# Mutating a nanobody against a pentapeptide repeat protein

The surface covered by the nanobody ran across a series of loops on its target, a pentapeptide repeat-containing protein, and onto neighboring strands. It presented exposed tryptophans, acidic side chains and backbone groups available for hydrogen bonding. All structures and changes in binding described here were computed, not measured.

Target sequence: MSYADLSNANLSNADLWNANLKNINLSYANLSHAELGGAILSHADLNNTNLSNAELSWVSCWQDVRGLTIVTVQVDTRRSNNQISYVKEFDIWTTGCFQGTLEELRTSIEKTHKHNEKIRNRYYRVIDFILNEVAE

Starting nanobody: QVQLVESGGGLVQAGDSLRLSCAASGRTDDLTAVGWFRQAPGKERERVASIRLDKDRIDYADSVKGRFTISRDNAKRTLYLQMNTLKPEDTAVYYCAAATKNLGNYWGQGTQVTVSS

Predicted starting complex, target first:
């Protein structure tokens, strides 16, 4: 299925669990309620794709997907994997191996950097920047 | 949120077996899938084996079919990967993974498996 042109396709409720969708054109497709868990979406085109209520577990490295509003910011903590990414269309936040809601991200930051207020505040300022960038 | 801790990695010879374990703690009542991924140096992380819990559907990567077996023990909240007939190309860091129905992706820290010829 990778490299296919499925623009404008009706794939509502499709079972695409673990599917290889690399480089697929899904622009303007209806994927509402689709089960995309574990799918490979590298370089897929999701411009104007309807993903309402889609299952998207284990889809990581969202920066490779086209057609979404994705903001990625480096957080200077002198660590590897210290980028925060936000995917506006799904309200998904990622950093390192974490993926989840904003509330879950805040909890992860508080736990990981419990004893370093300066680092926690740097993460929070980056989150605020991202939220401001996607509000427009 | 769920925490995952892998164990059982190590250095082995080609043809040997290893069994990886993944202990899950925290909130596990909303998991939809569990699985094992691996990442070799310079390569992308790839799925090795997974269980889709709501359908009891097991999937394996083609490179490990017939050699690896994924299983779980719900009472112990533990996921296993039995790796038989290991090859040097199986050398990688192996990650336990869990997915939840909303947006959650959870990964362990990884355990190194090294297969020498």
């Amino acid at each position: 299925m990778s490299y296919a042109d499925l623009s404008n396709a009706n794939l509502s409720n499709a079972d695409l669990w673990n599917a290889n969708l690399k480089n697929i054109n899904l622009s303007y497709a209806n994927l509402s309620h689709a089960e995309l868990g574990g799918a490979i979406l590298s370089h897929a085109d999701l411009n104007n794709t309807n993903l309402s209520n889609a299952e998207l577990s284990w889809v990581s490295c969202w920066q490779d997907v086209r057609g979404l509003t994705i903001v990625t910011v480096q957080v200077d903590t002198r660590r590897s994997n210290n980028q925060i990414s936000y995917v506006k269309e799904f309200d998904i936040w990622t950093t390192g191996c974490f993926q989840g809601t904003l509330e879950e991200l805040r909890t992860s930051i508080e736990k990981t950097h419990k004893h370093n207020e300066k680092i926690r505040n740097r993460y929070y300022r980056v989150i605020d920047f991202i939220l401001n960038e996607v509000a427009e | 949120q769920v925490q995952l801790v892998e164990s059982g990695g190590g250095l082995v010879q080609a043809g040997d077996s290893l069994r990886l374990s993944c202990a899950a703690s925290g909130r596990t009542d909303d998991l939809t899938a569990v699985g094992w991924f691996r990442q070799a140096p310079g390569k992308e992380r790839e799925r090795v084996a997974s269980i889709r819990l709501d359908k009891d559907r097991i999937d394996y990567a083609d490179s490990v079919k017939g050699r690896f077996t994924i299983s779980r023990d719900n009472a112990k909240r533990t996921l296993y990967l039995q790796m038989n007939t290991l090859k040097p190309e199986d050398t990688a860091v192996y990650y336990c993974a869990a997915a939840t129905k909303n947006l959650g992706n959870y990964w362990g820290q990884g355990t190194q498996v090294t297969v020498s010829s």

Residues are numbered sequentially along each chain, without an antibody numbering scheme, and all mutations were in the nanobody. In the starting model, nanobody Ala33, Phe37, Ser50, Ala97 and Ala99 packed around target Trp58. CDR2 formed salt bridges with target Asp15 and Glu35, while CDR3 lay along target Gln99.

## Arg57Tyr

Arg57Tyr ranked about level with the starting design, which remained the running best. The CDR2 arginine had formed a salt bridge with target Asp15, whereas tyrosine made no lasting contact. That bridge apparently contributed little.

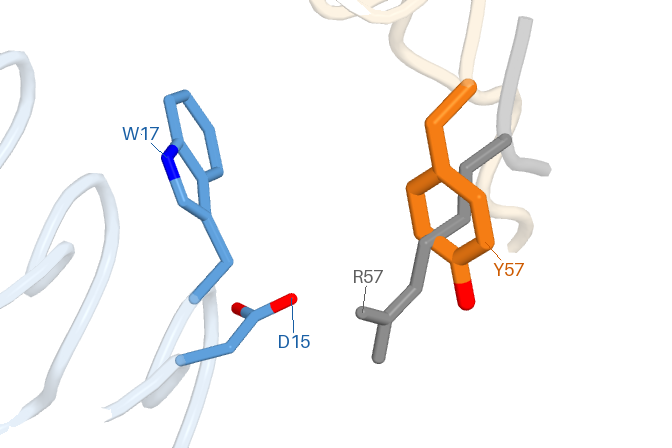
Arg57Tyr near target Asp15 and Trp17, with the old side chain gray, the new one orange and target residues blue. The close-ups each come from a single predicted structure, whose polar contacts are dashed; some don't hold up in repeat predictions, and the text doesn't count them.

## Gly35Ser/Asn105Tyr

Gly35Ser/Asn105Tyr scored far below the running best and was discarded. Gly35 in CDR1 had grazed target Trp58, while Asn105 in CDR3 had hydrogen-bonded to the backbone of target Trp58 and Gln99. The variant could not be placed reliably on the target. Either larger side chain may have crowded the interface.

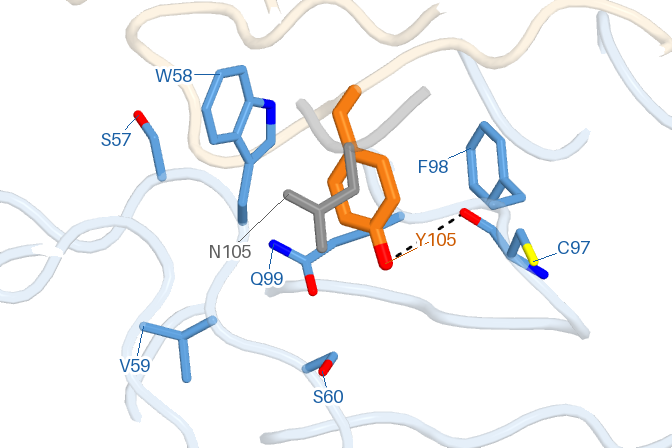
Asn105Tyr beside target Trp58, Cys97 and Gln99.

## Ser50Thr/Ala98Pro/Ala99Leu

Ser50Thr/Ala98Pro/Ala99Leu was predicted to destabilize the complex and was dropped. Ser50 and Ala99 had packed against target Trp58, and the backbone of Ala98 had hydrogen-bonded to it. No dependable binding geometry emerged. Added bulk could explain this, as could proline, which restricts the backbone and lacks an amide hydrogen.

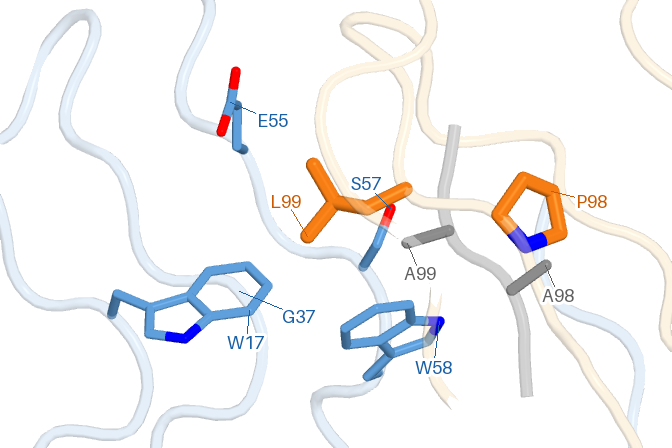
Ala98Pro and Ala99Leu near target Glu55, Ser57 and Trp58.

## Ala33Arg/Asn105His

Ala33Arg/Asn105His ranked higher and became the running best. Ala33 in CDR1 had packed on target Trp17 and Trp58; arginine formed salt bridges with target Glu35 and Glu55 and lay against target Ser57 and Trp58. His105 preserved the asparagine's contacts and added a hydrogen bond to target Gln99. Both were chemically plausible gains, and their contributions could not be separated.

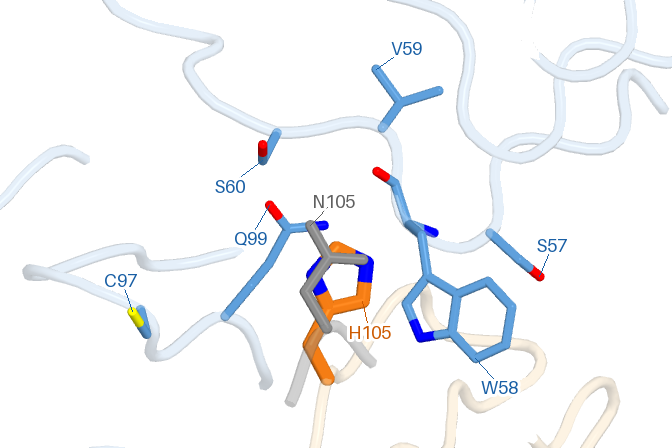
Asn105His alongside target Trp58 and Gln99.

## Gly35Leu/Arg52Lys

With Gly35Leu/Arg52Lys, predicted affinity fell sharply, and the pair was rejected. Arg52 in CDR2 had formed a salt bridge with target Glu35 and packed on target Glu55. The new arrangement was too uncertain to assign contacts. Lysine kept the charge but lacked arginine's flat guanidinium group, and leucine may not have fitted where glycine had sat beside target Trp58.

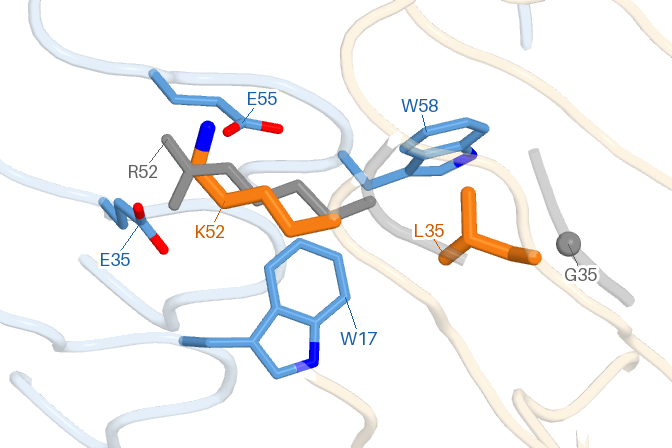
Gly35Leu and Arg52Lys near target Glu35, Glu55 and Trp58.

## Ala99Val/Gly104Trp/His105Phe

Ala99Val/Gly104Trp/His105Phe ranked much lower and was set aside. In CDR3, Ala99 had packed on target Ser57 and Trp58, Gly104 had brushed target Gln99, Gly100 and Glu104, and His105 had hydrogen-bonded to target Trp58 and Gln99. No reliable complex was obtained. Phenylalanine could not supply a side-chain hydrogen bond, although the other mutations may also have contributed.

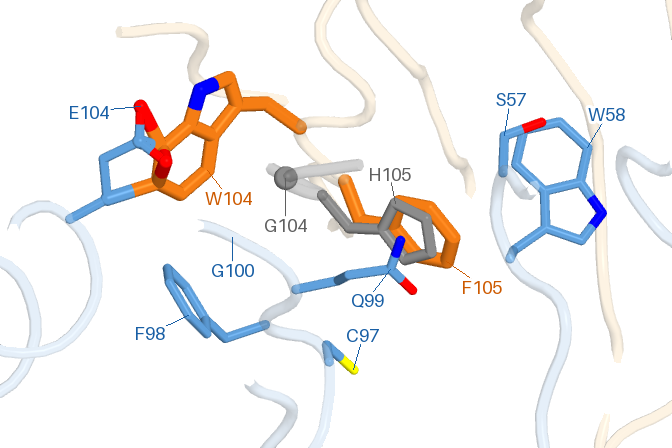
Gly104Trp and His105Phe near target Trp58, Gln99, Gly100 and Glu104.

## Leu103Gly

Leu103Gly was expected to hurt binding severely, so leucine stayed. This CDR3 residue had packed against target Leu56, Phe90 and Ile92, and its backbone had hydrogen-bonded to target Gln99. With glycine, the binding geometry became uncertain. In this version of the loop, the hydrophobic side chain probably served as an anchor.

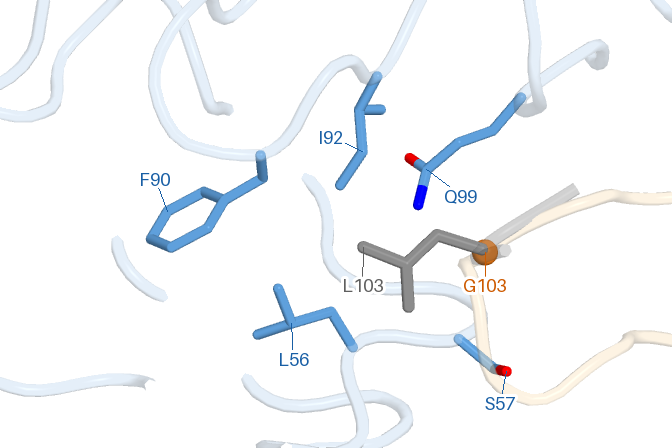
Leu103Gly facing target Leu56, Phe90 and Ile92.

## Ser50Asn/Arg57Tyr

Ser50Asn/Arg57Tyr scored far below the running best and was not kept. Ser50 had packed on target Trp58 and Arg57 had paired with target Asp15, but the variant yielded no trustworthy contacts. Because Arg57Tyr alone had been neutral in the starting design, the likelier cause was the larger asparagine beside the tryptophan.

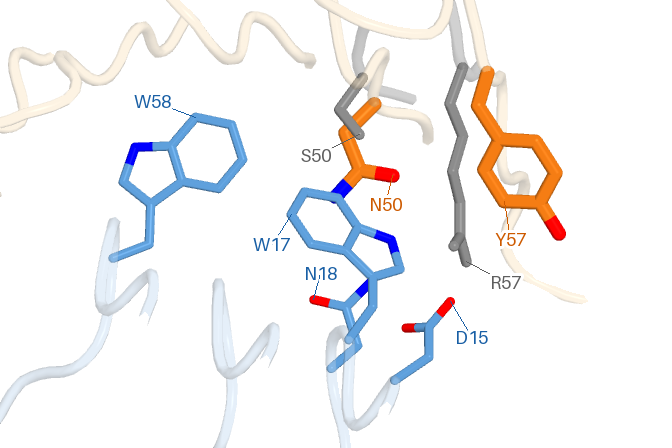
Ser50Asn and Arg57Tyr near target Asp15, Trp17, Asn18 and Trp58.

## Gly104Ile

Gly104Ile was predicted to stabilize the complex and was carried forward. Glycine had made only glancing contact with the target, whereas isoleucine packed on target Gly100 and Thr101. A target glycine leaves its strand's backbone exposed, and the branched side chain probably helped by covering that surface. It may also have stiffened CDR3.

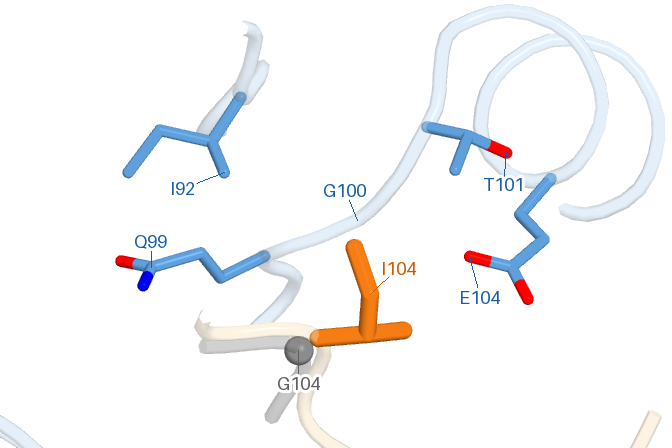
Gly104Ile beside target Gln99, Gly100 and Thr101.

## Val34Gly/Asp59Asn

Val34Gly/Asp59Asn left predicted affinity essentially unchanged, and the running best stood. Position 34 in CDR1 still grazed target Trp58, and position 59 in CDR2 still packed on target Trp17. Elsewhere, Ser50 exchanged packing on target Trp58 for a hydrogen bond to target Trp17, His105 regained a hydrogen bond to target Gln99, and Arg52 left target Glu55. These shifts may have balanced out.

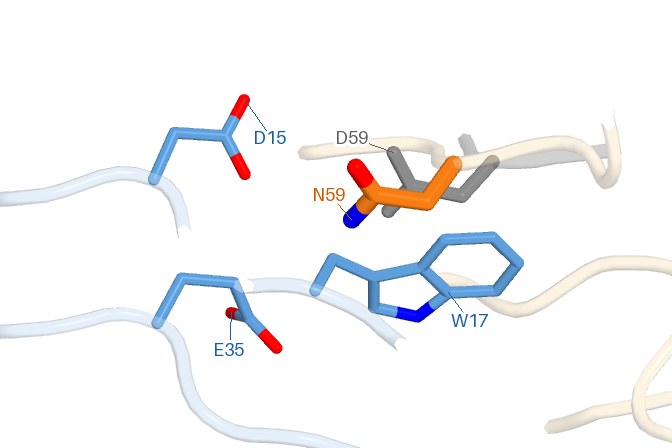
Asp59Asn near target Asp15, Trp17 and Glu35.

## His105Asp

His105Asp was predicted to destabilize the complex strongly and was rejected. Aspartate retained the packing on target Trp58 and Gln99 and the backbone pairing with the latter, but lost the hydrogen bond to the backbone of target Trp58. Asparagine and histidine can donate a side-chain hydrogen bond, whereas a carboxylate cannot. A missing donor and a partly buried charge were therefore plausible causes.

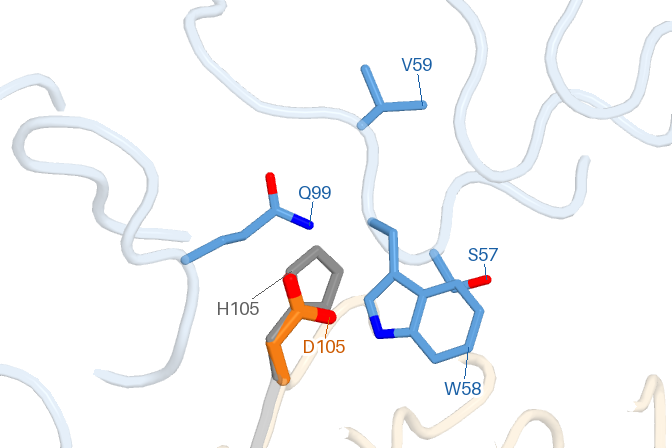
His105Asp next to target Ser57, Trp58, Val59 and Gln99.

## Arg33Tyr/Ala97Met/Ile104Asn

Arg33Tyr/Ala97Met/Ile104Asn ranked far lower and was discarded. Tyr33 packed on target Trp17 and Trp58 in place of the arginine's salt bridges. Met97 in CDR3 touched target Trp58, as alanine had, but Ser50 lost contact with it, possibly through crowding. Asn104 stayed on target Gly100 and traded packing on target Thr101 for a hydrogen bond to target Glu104. No single mutation could be blamed.

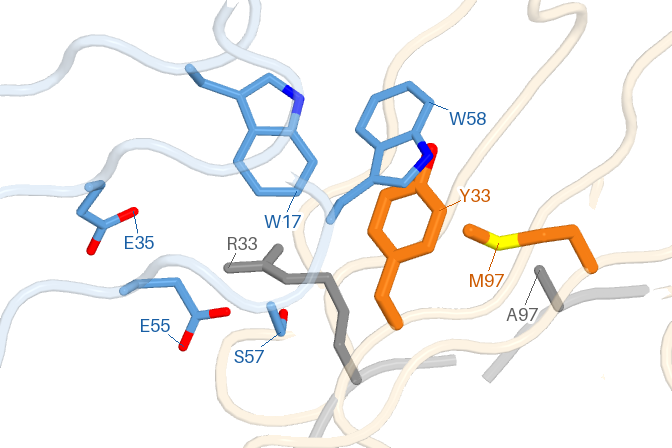
Arg33Tyr and Ala97Met near target Trp17, Glu35, Glu55 and Trp58.

## Arg33His/Asn102Leu

Predicted affinity decreased with Arg33His/Asn102Leu, and neither mutation was retained. His33 hydrogen-bonded to target Glu55 and Ser57 and packed on both target tryptophans, but formed no salt bridge. Leu102 in CDR3 only skimmed target Ile92, much as asparagine had skimmed target Phe90 and Ile92. Histidine's contacts may have been a poor exchange for arginine's, or leucine may have been left exposed.

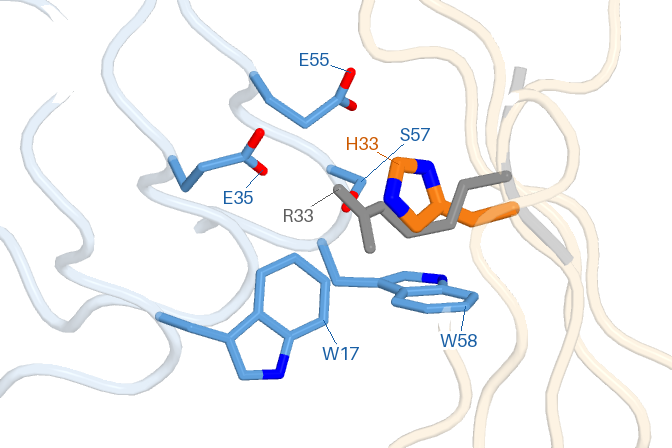
Arg33His among target Trp17, Glu35, Glu55, Ser57 and Trp58.

## Arg33Ile/Asp59Val/Ile104Asn

Arg33Ile/Asp59Val/Ile104Asn scored far below the running best and was dropped. The mutations replaced the residues contacting target Glu35 and Glu55, Trp17, and Gly100 and Thr101, respectively, and no credible placement was found. Ile104Asn had now appeared in two poorly ranked variants, though always alongside other changes.

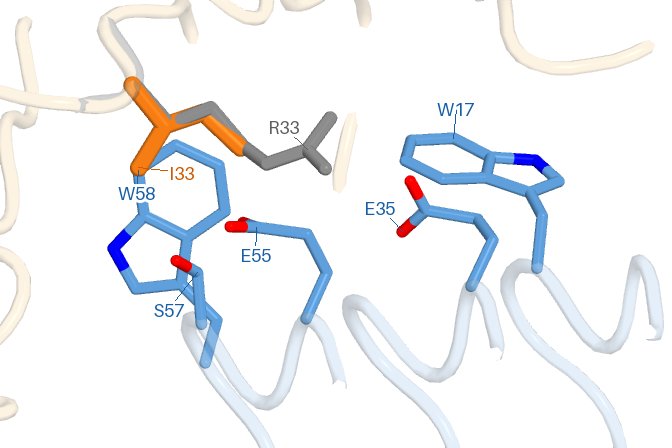
Arg33Ile near target Glu35, Glu55 and Trp58, with the variant superimposed on the earlier design's pose.

## Arg33Ala/Asp54Asn/Leu103Gly

Arg33Ala/Asp54Asn/Leu103Gly was expected to help binding and became the running best. Ala33 gave up the salt bridges but still packed on target Trp58. Gly103 lost the hydrophobic contacts but kept the backbone hydrogen bond to target Gln99. Asn54 in CDR2 lightly touched target Glu35, where aspartate had made no steady contact. Meanwhile, Thr32 gained a hydrogen bond to target Glu55, and Arg52 engaged target Asp15 and Trp17, although some packing by Ser50, Arg52 and Asp59 disappeared.

The contacts did not fully explain the gain. Removing a negative charge near the acidic patch may have helped, and Ile104, absent when Leu103Gly was tried alone, may have made the leucine dispensable. The effect of a mutation evidently depended on its neighbors.

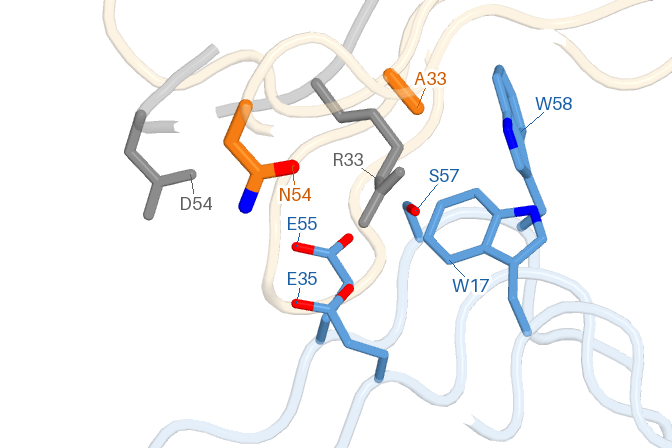
Arg33Ala and Asp54Asn near target Trp17, Glu35, Glu55 and Trp58.

## Leu31Phe/Ile58Thr/Asn102Arg

Leu31Phe/Ile58Thr/Asn102Arg ranked higher and was adopted. Neither position 31 in CDR1 nor position 58 in CDR2 contacted the target steadily, before or after. Asn102 had only brushed target Leu56, Phe90 and Ile92, whereas arginine formed a salt bridge with target Asp91 and hydrogen-bonded to the backbone of target Phe90 and Asp91. Nanobody Asp59 also gained a hydrogen bond to target Asn18. Arginine's reach and charge offered the most direct explanation, although it was never tested alone.

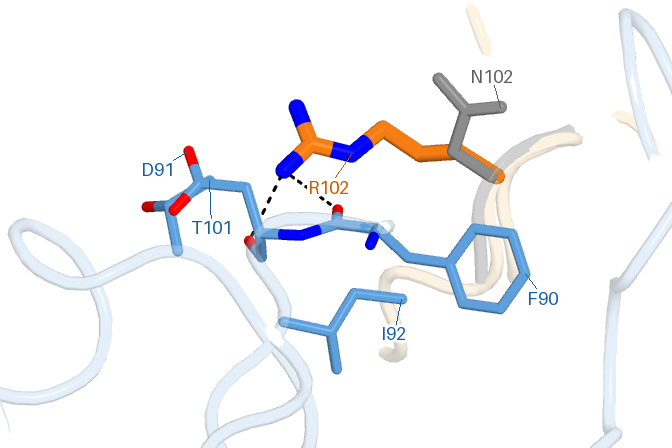
Asn102Arg beside target Phe90, Asp91 and Ile92.

## The resulting design

This variant was the overall best, ranking far above the start with a confidently predicted interface. It carried Leu31Phe, Asp54Asn, Ile58Thr, Asn102Arg, Leu103Gly, Gly104Ile and Asn105His.

Final nanobody: QVQLVESGGGLVQAGDSLRLSCAASGRTDDFTAVGWFRQAPGKERERVASIRLNKDRTDYADSVKGRFTISRDNAKRTLYLQMNTLKPEDTAVYYCAAATKRGIHYWGQGTQVTVSS

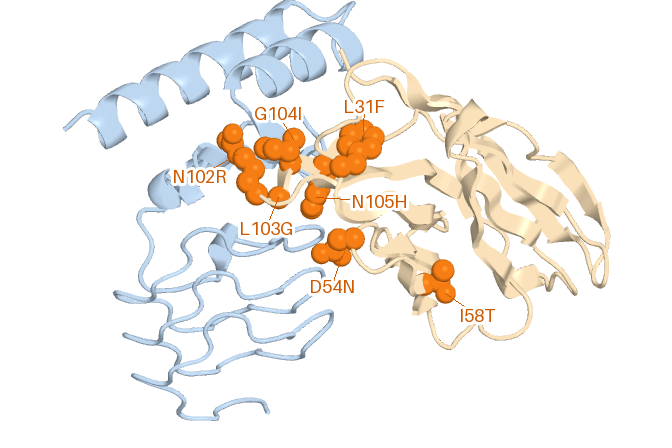
The whole final complex, with the target pale blue, the nanobody pale orange and side chains that differ from the start as orange spheres.

## What the predictions favor on this surface

The predictions favored enclosing target Trp58 with nanobody Phe37 and the small residues Gly35, Ser50, Ala97 and Ala99. Variants enlarging those small residues all ranked lower, although each carried other mutations. Position 33 accommodated alanine or arginine, depending on context.

Along the target strand, the models favored backbone hydrogen bonds from nanobody positions 103 and 105 to target Gln99, isoleucine at 104 over target Gly100, and a donor such as histidine or asparagine at 105 for the backbone of target Trp58. The best design also placed Arg52 against target Asp15 and Glu35, and Arg102 against target Asp91, while the salt bridge from Arg57 appeared dispensable.

The predictions argued against aspartate at 105, against extra bulk at the small positions around target Trp58, and against removing Leu103 without compensating changes elsewhere.